# Redesigning a minibinder against a VapC toxin

The target was a type II toxin-antitoxin system VapC family toxin from Cyanophyceae.

Target sequence: MVIHPTFTNDAEKAKLIEMTKDAIVVAPASIDWEVGNAFSAMLKRSRIDLQQAIEAIEVYQEIPLEIVEIDLKEAVRLAAKFNIYAYDAYILQCAIEHRLPLISLDKNLVEIAKREGIQVIEVEPS

Starting binder, 74 residues: GLTLEEVKERLREAVERLAEERGPDSMVAVELLAWEDEDGRVYEGSFFLMVRPKDFDRVLEIIDAFAEILRRRR

Modelled complex:
Amino acid sequence: MVIHPTFTNDAEKAKLIEMTKDAIVVAPASIDWEVGNAFSAMLKRSRIDLQQAIEAIEVYQEIPLEIVEIDLKEAVRLAAKFNIYAYDAYILQCAIEHRLPLISLDKNLVEIAKREGIQVIEVEPS
Amino acid sequence: GLTLEEVKERLREAVERLAEERGPDSMVAVELLAWEDEDGRVYEGSFFLMVRPKDFDRVLEIIDAFAEILRRRR
Repeated sequence: MVIHPTFTNDAEKAKLIEMTKDAIVVAPASIDWEVGNAFSAMLKRSRIDLQQAIEAIEVYQEIPLEIVEIDLKEAVRLAAKFNIYAYDAYILQCAIEHRLPLISLDKNLVEIAKREGIQVIEVEPS
Repeated sequence: GLTLEEVKERLREAVERLAEERGPDSMVAVELLAWEDEDGRVYEGSFFLMVRPKDFDRVLEIIDAFAEILRRRR
């Protein structure tokens, strides 16, 4: 399912609200792969052992997640435009499609978000 | 850098400002990047979550659970 970047139809907005209203966290479909990638990186660097990773994954799996879709073609267009990898482009596209503000400590992602008209909530006071 | 507690506090403040501006039922995309403490342990990874401001304290509880698990077997 592809969610258009603009909600110009009340029925489309109402459907999205209904899909997410009981979840405490919403994430793009790539979330499992990003979680797995993060733990595998920590394992390769010996920052954690396997038991720690498994326990953390079990906590993650208890999170009531609602998965939202993004327009893959639009995400790839963003990746090409800003020369960024797909996972950053997915986040930006998700923020655009769902009209979400972005909170991030990643300076490059924040700069791109501002250029794309995404509201950025400042984390550092200066 | 920042300790995990400093990151959590800055995120909480930003989410509270968002709740004041757009209401507690709005959604915000949050990147979680946590740096390790003075022991040199570095949490390297990011998760992008979309959360309602009113639910963010529960997200912080989950983050604390992760950190506790990841610290126990250093």

Every structure and binding verdict here came from computation, not experiment.

## The second strand and second helix

Round 1 combined F47E, A65V and R73A in the binder. Predicted affinity was lower than that of the starting design. The binder's F47 had rested against the target's I31 and V35, while A65 and R73 had only grazed the target. The variant could not be placed reliably. Putting a charge against two hydrophobic side chains was a plausible cause, though the replacements were not tested separately.

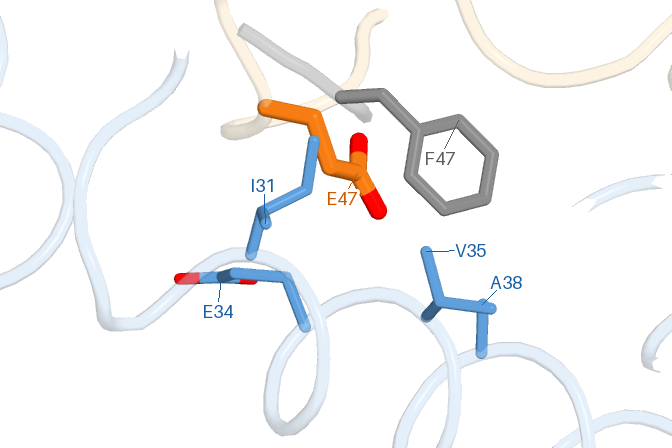
F47E near the target's I31, E34, V35 and A38, with the old side chain gray, the new one orange and target residues blue. Throughout, dashed lines are the polar contacts of just the one model drawn; the text goes by what most predictions agree on, which may be fewer bonds.

Round 2 tried I69N alone, and as a result, computed affinity was lost. The binder's I69 had lain against the target's Q52, E55 and A56, with a backbone hydrogen bond to Q52. With asparagine, the binding arrangement became uncertain, suggesting that isoleucine's branched, nonpolar shape helped seat the second helix.

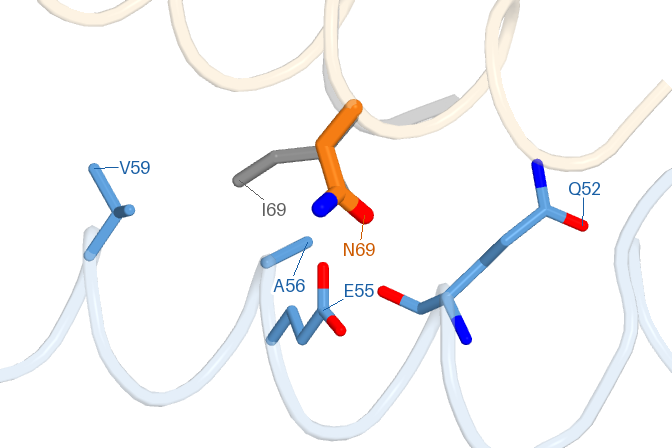
I69N laid onto the earlier pose, beside the target's Q52, E55, A56 and V59.

Round 3 paired M50I with A65E. As I read the prediction, this was a gain for binding. The binder's I50 gave up methionine's contact with the target's A27 but still nestled against V26, C94 and L100, keeping the backbone hydrogen bond to V26. The longer E65 reached firmly to the target's V59, which alanine had only brushed. Either could have helped, and both were carried forward.

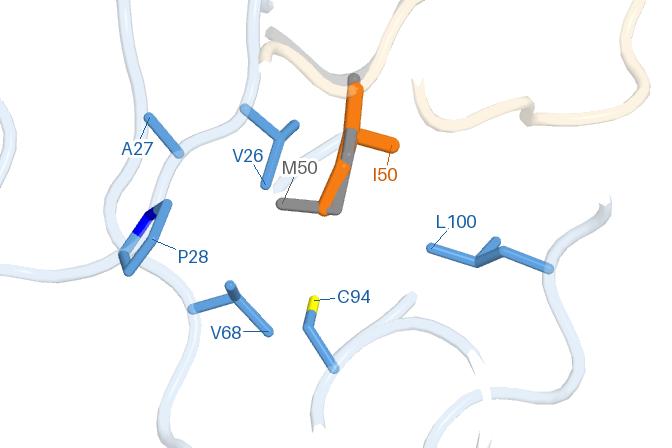
M50I among the target's V26, A27, C94 and L100.

## The two strands and their neighbors

Round 4 brought E13H, E31S and R73D. Given these, the variant was expected to roughly equal the best design so far, and it was not adopted. The binder's S31 kept its backbone bond to the target's I103. It lost a hydrogen bond to S104 but also removed a negative charge near D106, perhaps an even trade. Binder position 73 lost a salt bridge to the target's D49, and position 13 made no lasting contact either way.

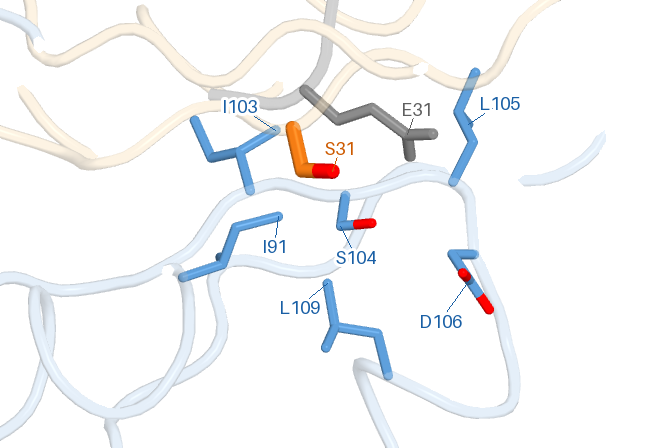
E31S beside the target's I103, S104 and D106.

Round 5 made L2I, F48Y and I50V. The model suggested that they left affinity far lower than before, and it found no dependable placement. The binder's L2 had been marginal, but F48 had touched the target's I91, and I50 had filled the space by V26, C94 and L100. Adding a hydroxyl to one side chain and trimming the other may have spoiled this hydrophobic fit.

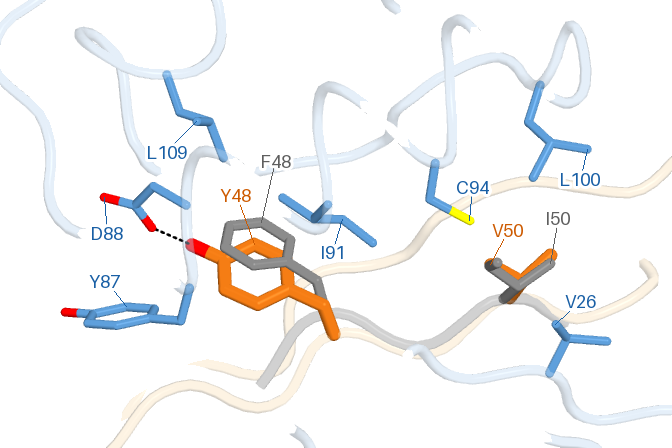
F48Y and I50V near the target's V26, Y87, I91, C94 and L100.

Round 6 tested I50P with L70F. Predicted affinity was far below that of the best design so far, and the complex was again unresolved. Proline lacks a backbone NH, so it probably disturbed the strand pairing with the target's V26. The binder's L70 had fitted against the target's F39 and I48, where a rigid ring may also have been awkward.

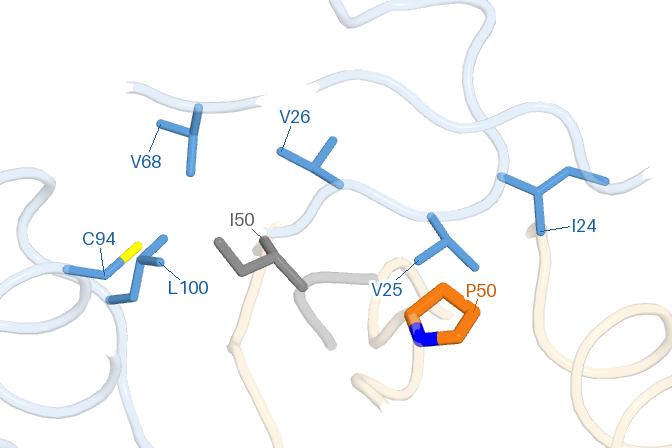
I50P laid onto the earlier pose, near the target's V26, C94 and L100.

Round 7 introduced A29V and L49F, and computed affinity was gained as a result. The binder's A29 had contributed backbone bonds to the target's P101 and I103. Valine kept these and added nonpolar contact with A95, L100 and L102. The binder's F49 touched the target's V25, as leucine had, while neighboring F48 picked up the target's I70 and Y90. Filling space at position 29 looked the likelier benefit, though it was not isolated. Both replacements stayed.

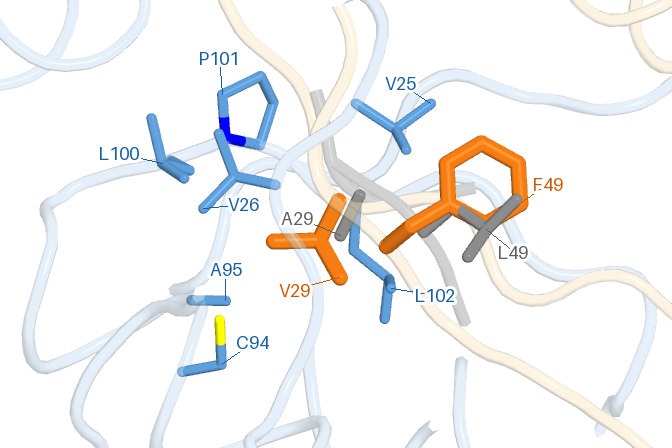
A29V and L49F with the target's V25, A95, L100 and L102.

Round 8 combined V29I, D55S and R72L. To my eye, the prediction was a loss for binding. The binder's I29 kept valine's contacts and added the target's C94. However, S55 nearly let go of the target's I24, and L72 gave up a salt bridge to the target's E55. Those losses may have outweighed the extra packing, or isoleucine may have been too large.

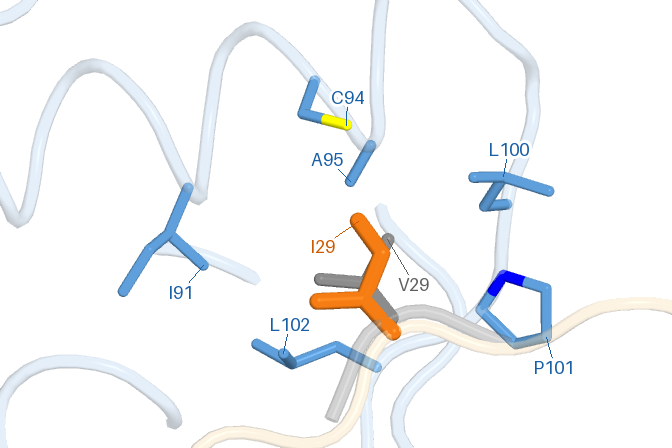
V29I among the target's C94, A95, L100 and L102.

## The helices and loops

Round 9 tried L2A, S46N and R58L. With these, the variant was expected to fall far short of the best design so far. The binder's S46 had hydrogen bonded to the target's Y87 through both backbone and side chain, whereas asparagine merely leaned on it. Binder position 58 moved from the target's I24 to M19 and T20, and position 2 lost its faint touch on L105. The missing Y87 bonds were one reasonable suspect.

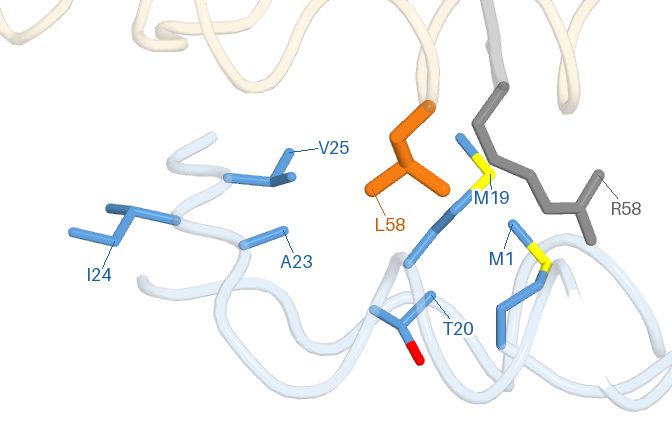
R58L near the target's M19, T20 and I24.

Round 10 made only A14Q, and the model put affinity lower than before. The binder's A14 had sat against the target's I103. Glutamine kept that contact, reached I121 and V123, and hydrogen bonded to the I121 backbone. These gains did not explain the decline, although burying a larger, polar side chain among hydrophobic ones could carry a cost.

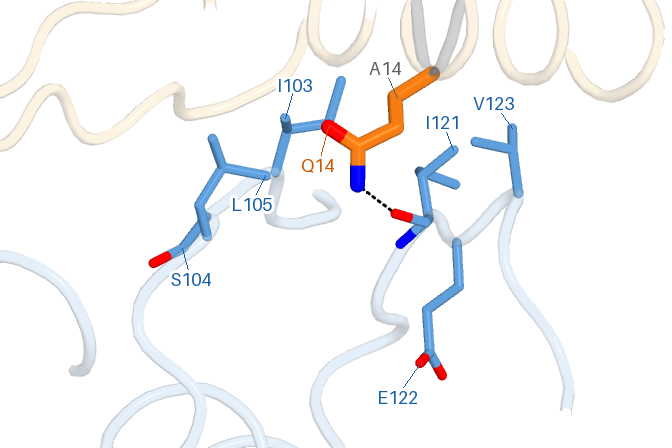
A14Q beside the target's I103, I121 and V123.

Round 11 combined R22E, R52E and I69R. Affinity seemed lower in the prediction than for the best design so far. The binder's E22 still hydrogen bonded to the target's Q119, but E52 lost arginine's bonds to the backbone of T20 and A23. Glutamate cannot donate to backbone carbonyls as arginine does. The binder's R69 traded packing on the target's Q52 for V59, and the R72 salt bridge to the target's E55 disappeared.

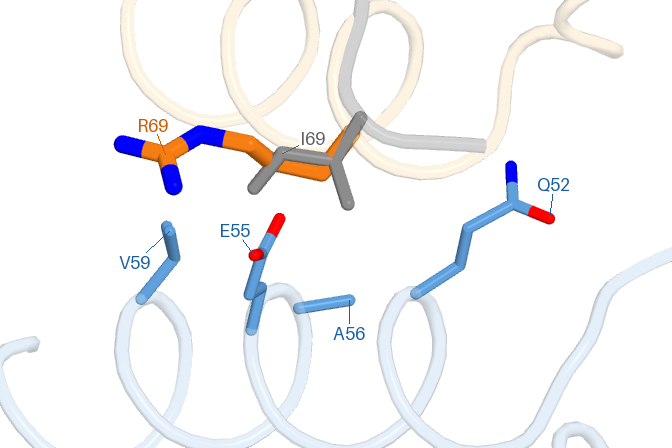
I69R against the target's Q52, E55, A56 and V59.

Round 12 paired L2F with L70R, at a large cost in computed affinity. The binder's L70 had tucked against the target's F39, M42 and I48, with a backbone bond to Q52. Arginine lost all of this and only skimmed the target's R47, and the binder shifted position. Its F2 reached the target's P125 and S126, but a charge in place of leucine probably mattered more.

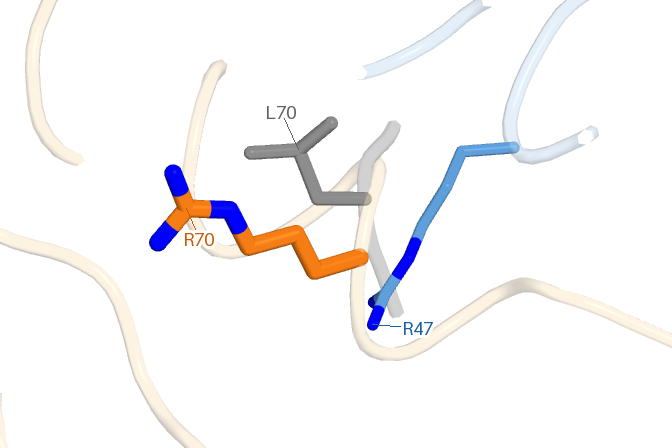
L70R near the target's R47, with the old binder laid onto the new pose.

Round 13 brought R10Q, E31Y and E38M. I read the computed result as a loss for binding. The binder's Y31 spread onto the target's Y87, D106 and L109 but lost the hydrogen bond to S104. Serine had lost that bond too without a net penalty, so it was an incomplete explanation. The binder's Q10 exchanged the target's P125 for E124, and position 38 stayed out of contact. No clear cause emerged.

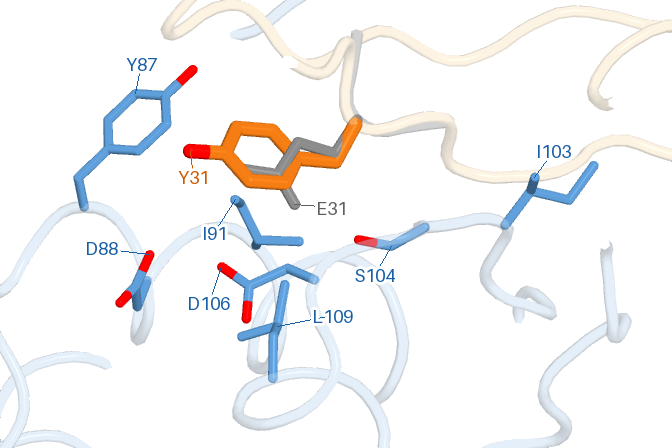
E31Y among the target's Y87, I91, S104, D106 and L109.

Round 14 made E9R, V42P and R58E. Given these, the variant was expected to surpass the best design so far. Where the binder's V42 had made no stable contact, P42 formed a backbone hydrogen bond to the target's R47, and the binder's D37 gained a salt bridge to that same arginine. Proline may have held the loop in a helpful shape, though the credit could not be separated. The binder's E58 stayed on the target's I24, and position 9 remained unengaged. All three were kept.

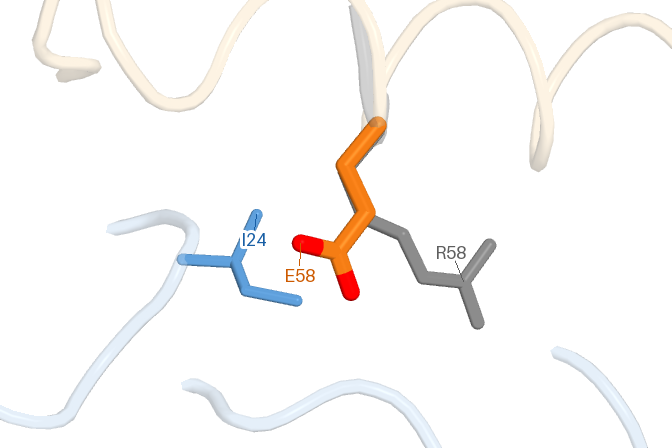
R58E beside the target's I24.

Round 15 tested L2I with E44K. The model suggested that affinity fell. The binder's E44 had lain against the target's A38, A41 and M42 and formed a salt bridge with R45. Lysine held none of these, plausibly because R45 repelled it. Binder position 2 grazed the target's L105 as before, pointing to the charge reversal as the likelier cause.

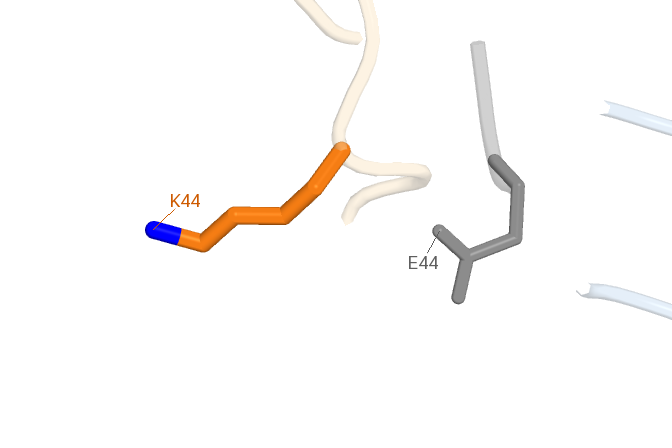
E44K with the old binder laid onto the new pose, and no target residue close enough to draw.

Round 16 tried L33P alone. Predicted affinity was higher than that of the best design so far. The binder's L33 had pressed on the target's L105 and D106, while proline only brushed L105. In the binder's first helix, L11 took over from V7 on L105, and V15 gained the target's I103. A smaller, stiffer loop residue may have let that helix settle better. The replacement was kept.

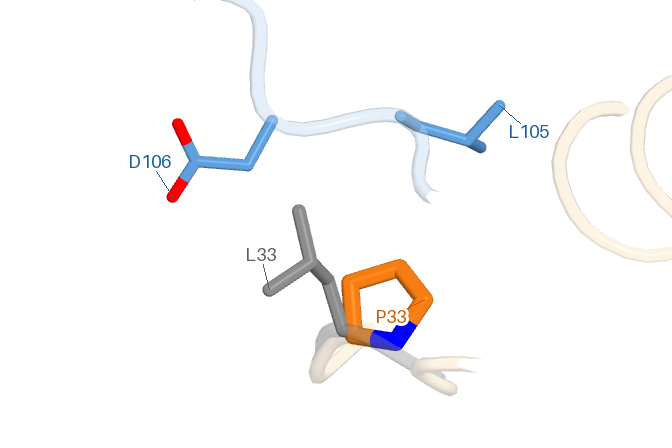
L33P beside the target's L105 and D106.

## The whole interface

The best design overall carried E9R, A29V, L33P, V42P, L49F, M50I, R58E and A65E. It was predicted to bind far better than the start, with a confidently modelled interface.

Final binder: GLTLEEVKRRLREAVERLAEERGPDSMVVVELPAWEDEDGRPYEGSFFFIVRPKDFDEVLEIIDEFAEILRRRR

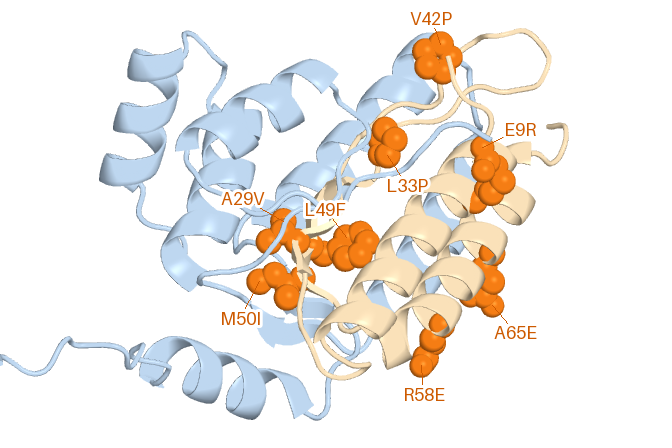
The final complex, with the target pale blue, the binder pale orange and side chains that differ from the start as orange spheres.

The predictions favored two binder strands making backbone bonds: positions 29 and 31 to the target's P101 and I103, and position 50 to V26. Branched, nonpolar V29 and I50 suited the surface around the target's L100, with aromatic F47 and F48 covering V35, Y87 and I91. On the binder's helices, they favored a small residue at 14 and aliphatic side chains at 69 and 70.

Around that core, the favored designs kept the binder's E44 by the target's R45, D37 by R47, S46 by Y87, R52 by T20 and R72 by E55. Proline suited loop positions 33 and 42, but it looked risky in the strand at 50. The predictions argued against charges at the binder's hydrophobic positions 47 and 70, against reversing those at 44 and 52, and against enlarging a side chain simply to touch more of the target.